# Designing a minibinder for a Caenorhabditis archease-like protein

Target sequence: MPSTSMIEDRSEIERRRFEYLDHPADIQLHSWGSTMEEAFEACLVSMFGYMTDLAKVDEMYEFYWKASGDSLDGLLFQFLDEALNSFHAEPCFVAKRVEILRFDKKKFEIEFRGWGESFDTSKHETEADIKSPTYSNMQINEKPERCDIYVIVDI

Starting binder: RLSPAFRARIARARALLAEQASPDARLVGYIPRSGEPRVIDADEIPRLPESGLLLSPDPRRPIRVDVPQ

Predicted starting complex, target first:
């Protein structure tokens, strides 16, 4: 058993007048589908669903996005980040349903749309704010008839 | 809440759609991140220069997009 060396000295903490507390800074999204396109779509919906209760989002508007990257991982990053940009700036768009219109895996280009509405604090729940995606432990795992995505986002 | 300025951009796009809409037209309102709202043909959606909000002339009718092969 670890002994008193695992317990911080309270007297030292009180003398220095600061301490470091554990704090969850990130959340990991896990999404999947029968194709990579479906997995990307689910990943984006999961990101929005973490920020707000999608049951309260009506499909009032459509939004079109385009993004590109220098690799598949980079494309996933830009795919999520472009959607976050439209959420953090006007029209503050939140989508509950997403469809990829074009997915160019050679040029790493993607065009996609979503159905949803402008985020409104008088109507929608503020569950969490996602600041950005990260490359930390990012995974795009393809198998026959299955693709899994893991991405950690900064909250 | 959307700002009054952005609500005005939505209203402008809807007015433009009303002026140009016809039963046979596949027109949509397009509000880019910057610049003026305008009306486009739905076939132009895959060629839009930047991301933006899309408005259907009838909110109950989906915007049809032909995806290039």

All structures and outcomes here are a model's predictions, plausible but never checked by measurement.

## 1. V65Y

What does the binder loop mutation V65Y do to the starting design, the initial reference?

Predicted binding is essentially unchanged, so the reference stays. Valine and tyrosine both rest against target L101, and the larger ring finds no additional partner.

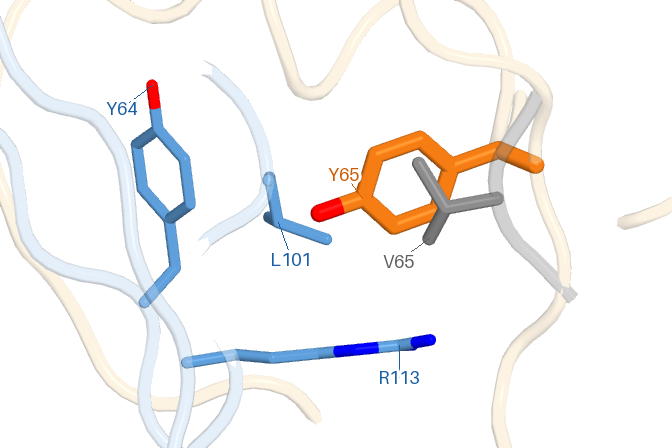
Close-up of V65Y with target Y64, L101 and R113, showing the old side chain in gray, the new one in orange and target residues in blue. These views use one predicted model apiece and draw its polar contacts as dashes; the description keeps to bonds found in a majority of the models.

## 2. S51E, G52P, V67S

How does the binder fare with S51E and V67S in loops and G52P in its third strand?

The variant scores far below the reference and is dropped. The model cannot place it reliably. In the reference, S51 touches target W65 and hydrogen-bonds to target E82 and the K66 backbone, G52 pairs backbone to backbone with target Y64, and V67 meets target L101. Proline lacks the amide hydrogen used in strand pairing, and glutamate could repel E82, but neither is tested alone.

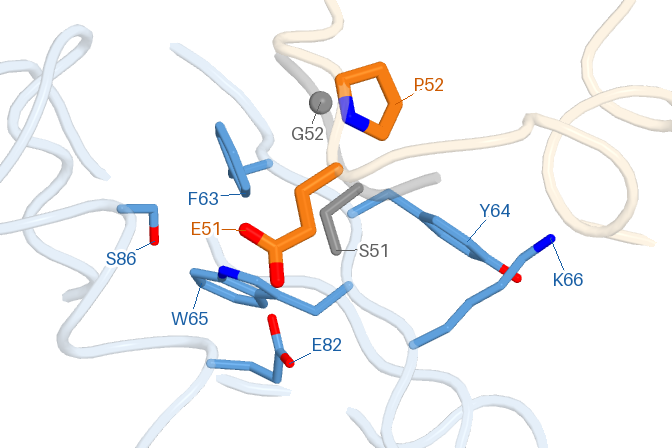
Close-up of S51E and G52P with target Y64, W65, K66 and E82.

## 3. V67L

What follows from V67L alone, near the binder's C-terminus?

The variant scores level with the reference and is not kept. Leucine lies against target L101 just as valine does, suggesting that either aliphatic side chain serves.

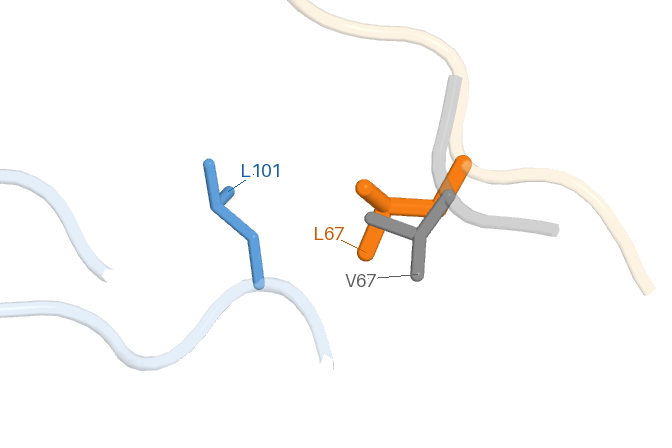
Close-up of V67L with target L101.

## 4. L53F, L55E, V67L

What if V67L is joined by L53F and L55E in the binder's third strand?

Predicted binding is greatly reduced, and the variant is discarded with no dependable bound structure. Binder L53 normally nestles among target Y61, F63 and F93, while L55 leans on Y61. Since V67L is harmless alone, the likelier causes are extra bulk or a charge against this aromatic patch.

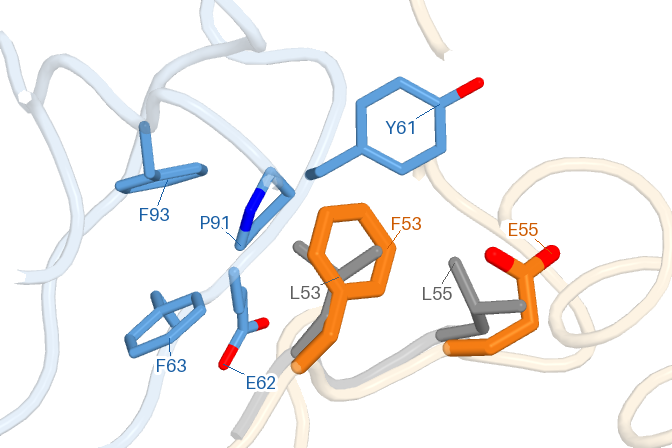
Close-up of L53F and L55E with target Y61, F63 and F93.

## 5. R14M, L53Y, I63K

How do R14M in the binder's first helix, L53Y in the strand and I63K in a loop work together?

The combination is computed to be unfavorable and is set aside. Y53 keeps leucine's aromatic partners, reaches target P91 and hydrogen-bonds to target S118. However, K63 loses isoleucine's contact with target E62 and its backbone hydrogen bonds to target E62 and R113, and M14 gives up a faint touch on target Y61. These losses may outweigh the additions.

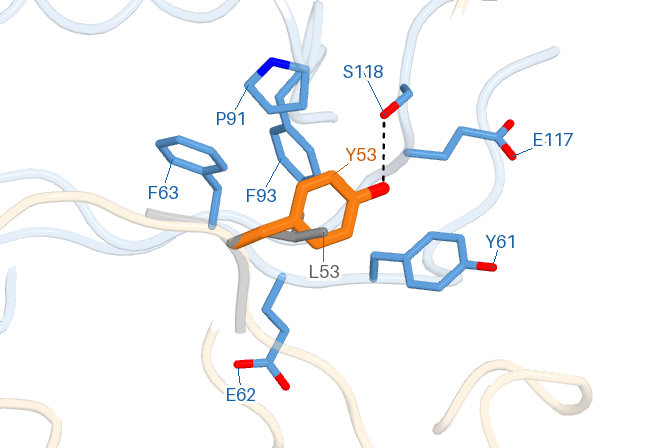
Close-up of L53Y with target Y61, F63, P91, F93 and S118.

## 6. F6R, P49I, G52Y

What is the effect of F6R in the helix, P49I in a loop and G52Y in the strand?

This variant falls far below the reference, which stands. No credible complex emerges. Binder F6 ordinarily covers target E90 and P91, P49 only grazes target K66, and G52 pairs with target Y64. Losing the ring at 6 or crowding the strand at 52 could each be responsible.

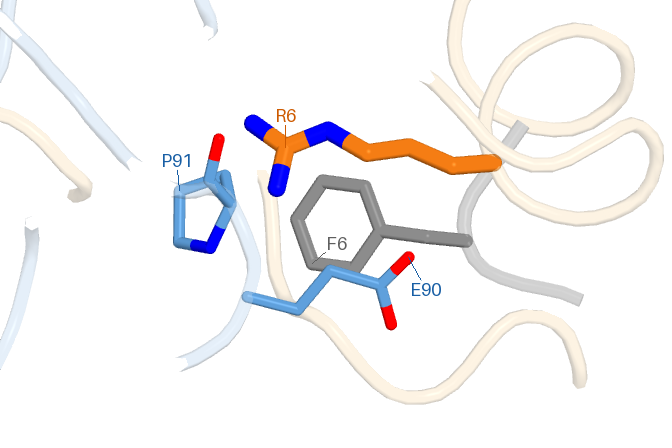
Close-up of F6R with target E90 and P91, the variant laid onto the earlier design's pose.

## 7. I45A, S51E, L53I

What happens when the loop mutations I45A and S51E accompany L53I?

Predicted binding is reduced, so none is retained. A45 trades packing on target Y64 for a backbone hydrogen bond. E51 touches target F63 and W65 but loses serine's hydrogen bonds and brings a negative charge near target E82. I53 exchanges target F93 for P91. Elsewhere, binder R33 loses its salt bridge to E82, and binder I63 leaves target E62. Repulsion and poorer packing are both plausible contributors.

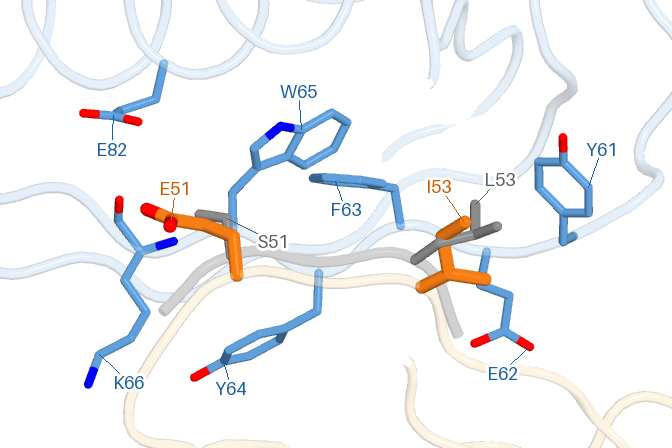
Close-up of S51E and L53I with target Y61, F63, W65 and E82.

## 8. R9K, S22G, D66T

Where do R9K in the binder's helix and S22G and D66T in its loops leave the design?

The variant scores above the reference and replaces it, carrying all three mutations forward. None of these positions holds a steady contact with the target before or after, so the contacts do not explain the gain.

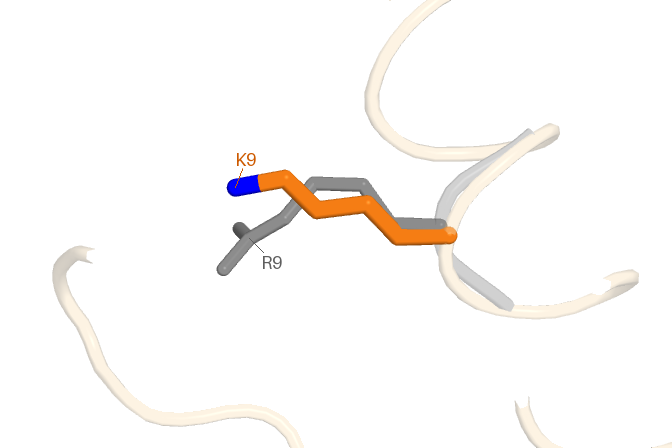
Close-up of R9K, with no target residue near enough to be drawn.

## 9. L48A

How does the binder respond to L48A, in the loop before its third strand?

The mutation is computed to be unfavorable and is left behind. Alanine preserves the backbone hydrogen bond to target K66 but loses leucine's packing against target Y64. That nonpolar contact appears to matter in its own right.

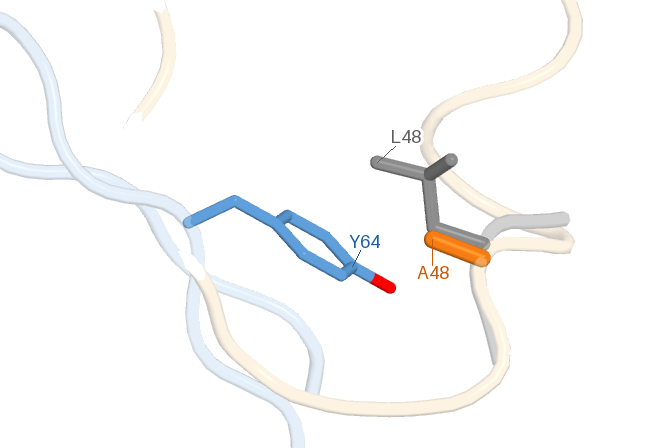
Close-up of L48A with target Y64.

## 10. G52K

What does the strand mutation G52K do by itself?

Predicted binding drops sharply, and glycine stays. The model finds no trustworthy placement for the variant. Binder G52 pairs with the backbone of target Y64, and this close approach may leave no room for a side chain or may need glycine's flexibility. Either would also fit the proline and tyrosine variants.

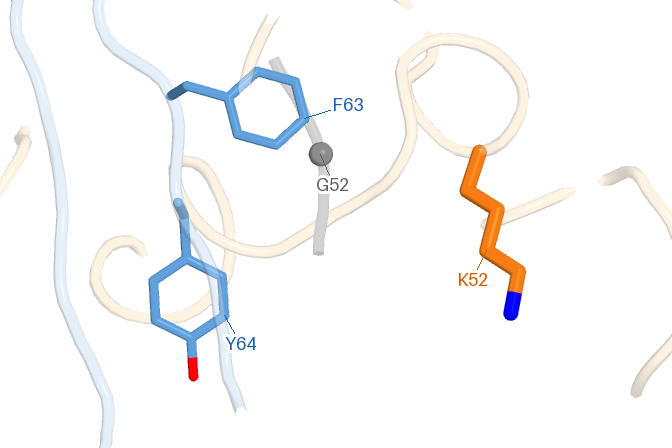
Close-up of G52K with target F63 and Y64, the variant laid onto the earlier design's pose.

## 11. K9R

What comes of K9R, which restores the original helix residue?

The variant scores about the same as the reference, so K9 remains. Neither residue engages the target steadily. The gain in variant 8 therefore probably owes more to S22G, D66T or both.

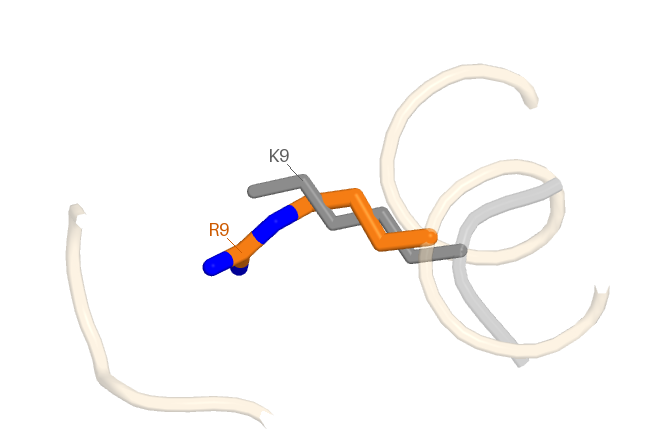
Close-up of K9R, with no target residue near enough to be drawn.

## 12. I10L

How does the neighboring helix mutation I10L fare?

It is computed to be neutral and is not adopted. Both isomers merely brush target Y61. Binder R14 gains a hydrogen bond to Y61, with no evident benefit.

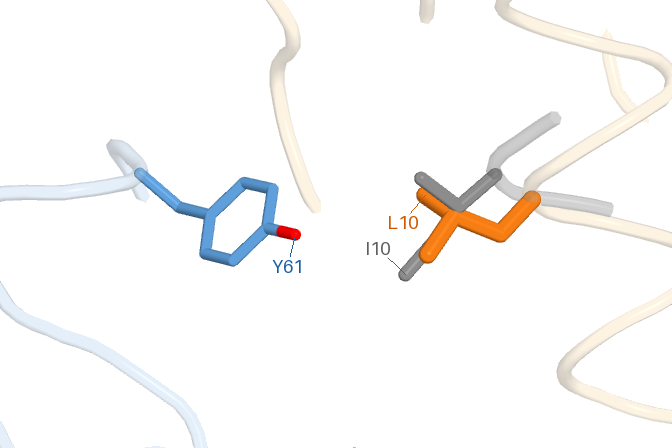
Close-up of I10L with target Y61.

## 13. P46E, L54M, L55A

What results from P46E in a loop with L54M and L55A in the strand?

Predicted binding is much reduced, and the variant is rejected without a reliable docked structure. In the reference, L54 pairs with the backbone of target E62 and rests on target E62 and Y64, L55 covers target Y61, and P46 skims target Y64 and E111. Disturbed strand packing is a reasonable explanation, though no single mutation can be blamed.

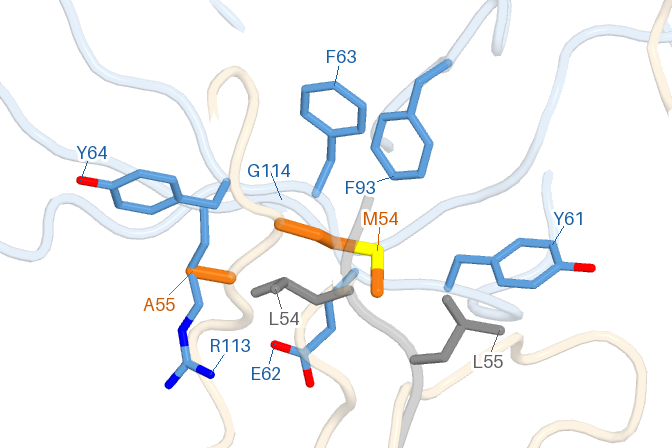
Close-up of L54M and L55A with target Y61, E62 and Y64, the variant laid onto the earlier design's pose.

## 14. L2H, L53F, I63Y

What if the binder takes three ring-bearing side chains through L2H, L53F and I63Y?

The variant scores far below the reference and goes no further. Its position on the target is uncertain. The mutations replace binder L2 against target P91 and S118, L53 in the aromatic patch, and I63 beside target E62 and R113. Both L53F variants lose their placement, but each carries other mutations, so phenylalanine is only a suspect.

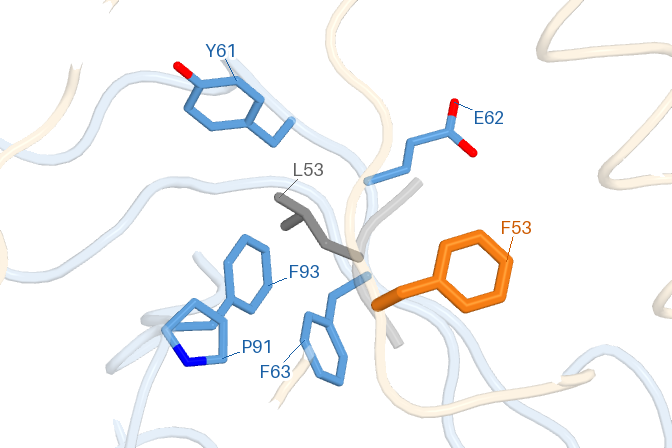
Close-up of L53F with target Y61, F63 and F93.

## 15. S51V

What is the effect of S51V, just before the binder's third strand?

Predicted binding is improved, and this variant becomes the reference. Valine gives up serine's hydrogen bonds to target K66 and E82, keeps contact with target W65 and adds target F63. Binder L48 also gains a backbone hydrogen bond to target Y64. A compact nonpolar group seems to suit these rings better than a hydroxyl, which is costly to strip of water.

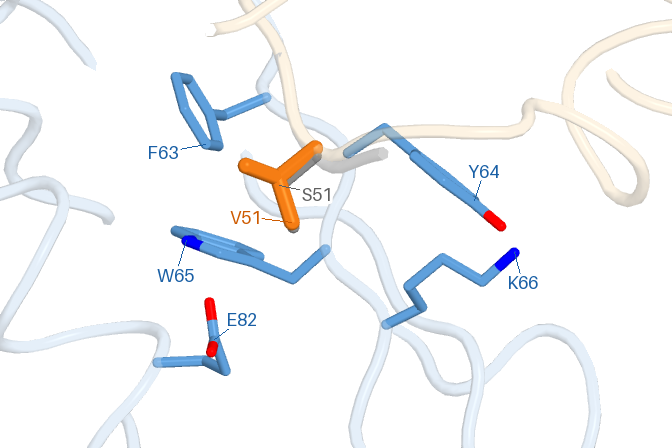
Close-up of S51V with target F63, W65, K66 and E82.

## 16. L27K, V51P, I63L

How does L27K in the binder's first strand combine with V51P and I63L?

The set is computed to be favorable, and all three mutations enter the reference. Position 27 has no steady target contact either way. P51 keeps target W65 but releases F63, while L63 keeps the backbone bond to target R113 but leaves E62. Elsewhere, binder I10, S56 and V65 gain contacts with target Y61, E62 and L101 respectively, while L48 loses its backbone bond to Y64 and V65 leaves R113. Proline may stiffen the loop helpfully, but the credit cannot be divided.

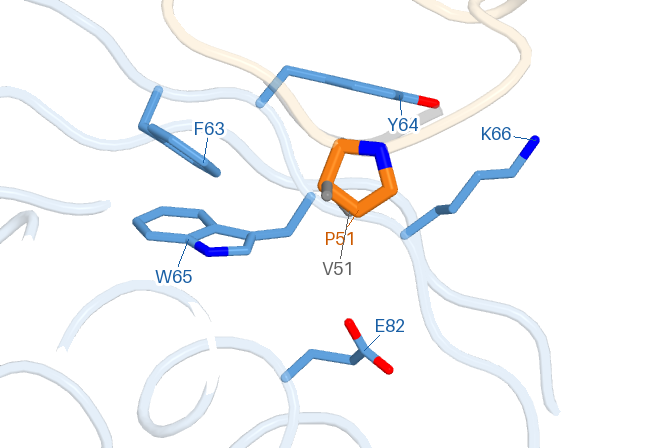
Close-up of V51P with target F63, W65 and E82.

## 17. L48N

What does the loop mutation L48N do?

It is computed to be strongly unfavorable, so leucine stays. Asparagine keeps the backbone hydrogen bond to target K66 and adds one to target Y64, yet no longer packs against Y64. As with alanine, backbone bonding apparently cannot replace leucine's hydrophobic contact.

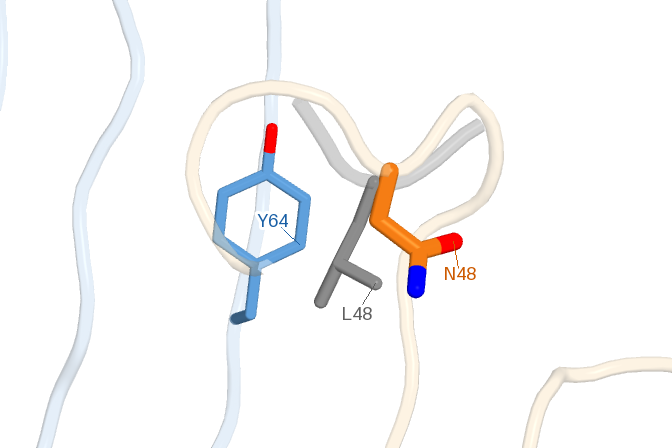
Close-up of L48N with target Y64.

## 18. L2Y, P46Y, P51T

How do the loop mutations L2Y, P46Y and P51T turn out?

The variant lands far below the reference and is not kept. The model settles on no convincing complex. In the reference, L2 lies against target E90, P91 and S118, P46 lightly touches target Y64 and E111, and P51 rests on target W65. The tyrosines may crowd their sites, or threonine may be too polar, but these effects are not separated.

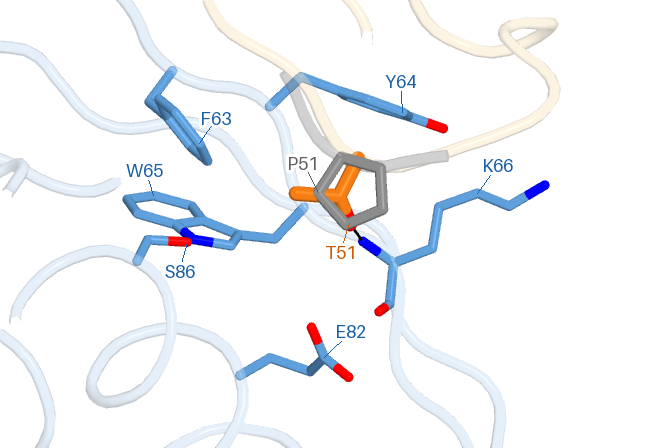
Close-up of P51T with target F63, W65 and E82.

## 19. R47V, E50Q, V65A

What happens with R47V, E50Q and V65A, all in binder loops?

Predicted binding is greatly reduced, leaving the reference in place. V47 loses arginine's slight contact with target E111, and Q50 still brushes target Y64 but no longer K66. A65 loses target L101, as does binder V67. The hydrogen bonds from binder S56 to target E62 and from L63 to target R113 also vanish. The C-terminal segment seems to loosen, perhaps because alanine is too short, though V65A is not tested alone.

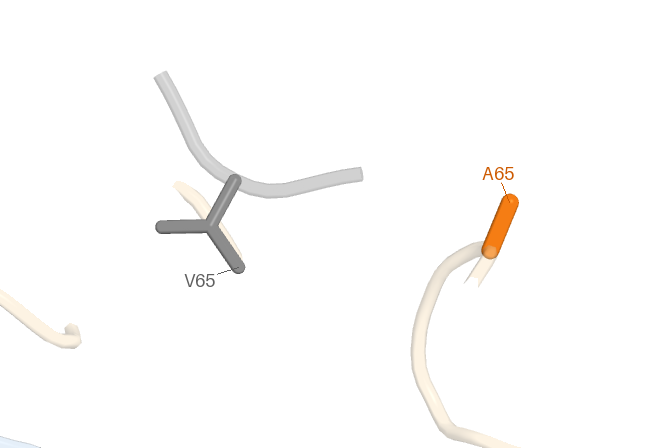
Close-up of V65A, with the old binder laid onto the new pose and no target residue near enough to be drawn.

## The final design

Variant 16 is the best overall, scoring far above the start with a confidently predicted interface. It carries R9K, S22G, L27K, S51P, I63L and D66T.

Final binder: RLSPAFRAKIARARALLAEQAGPDARKVGYIPRSGEPRVIDADEIPRLPEPGLLLSPDPRRPLRVTVPQ

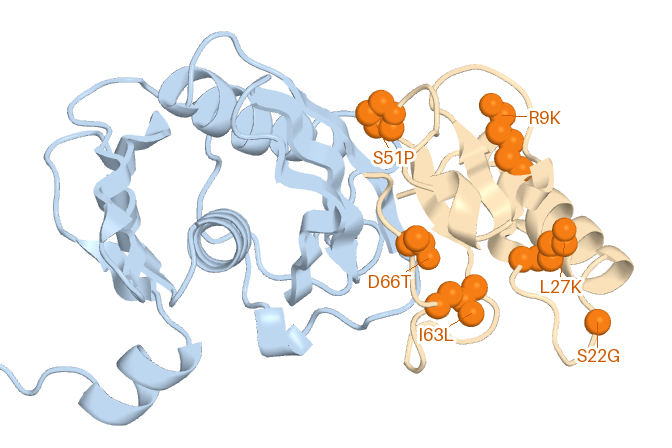
The whole final complex, with the target in pale blue, the binder in pale orange and side chains that differ from the start as orange spheres.

## What this target wants

The predictions favor a binder strand that pairs through G52 and L54 with target Y64 and E62, with leucines at 53 and 55 against the aromatic patch around target Y61. The clearest side-chain preferences are glycine at 52, leucine at 48 against target Y64, and a compact nonpolar residue at 51 against target W65, either valine or, in the final combination, proline.

On one flank, binder L2 and F6 cover target E90 and P91. On the other, binder P59 and P62 meet target W115, the L63 backbone bonds to target R113, and V65 and V67 cover target L101, where larger hydrophobic residues are tolerated without gain.

The predictions argue against replacing G52 and against a small or polar residue at 48. Less certainly, since these changes come only in combinations, they disfavor glutamate at 51 near target E82, replacing the leucines at 53 to 55, and trimming V65. Extra hydrogen bonds do not guarantee better predicted binding, especially when they come at the cost of hydrophobic packing.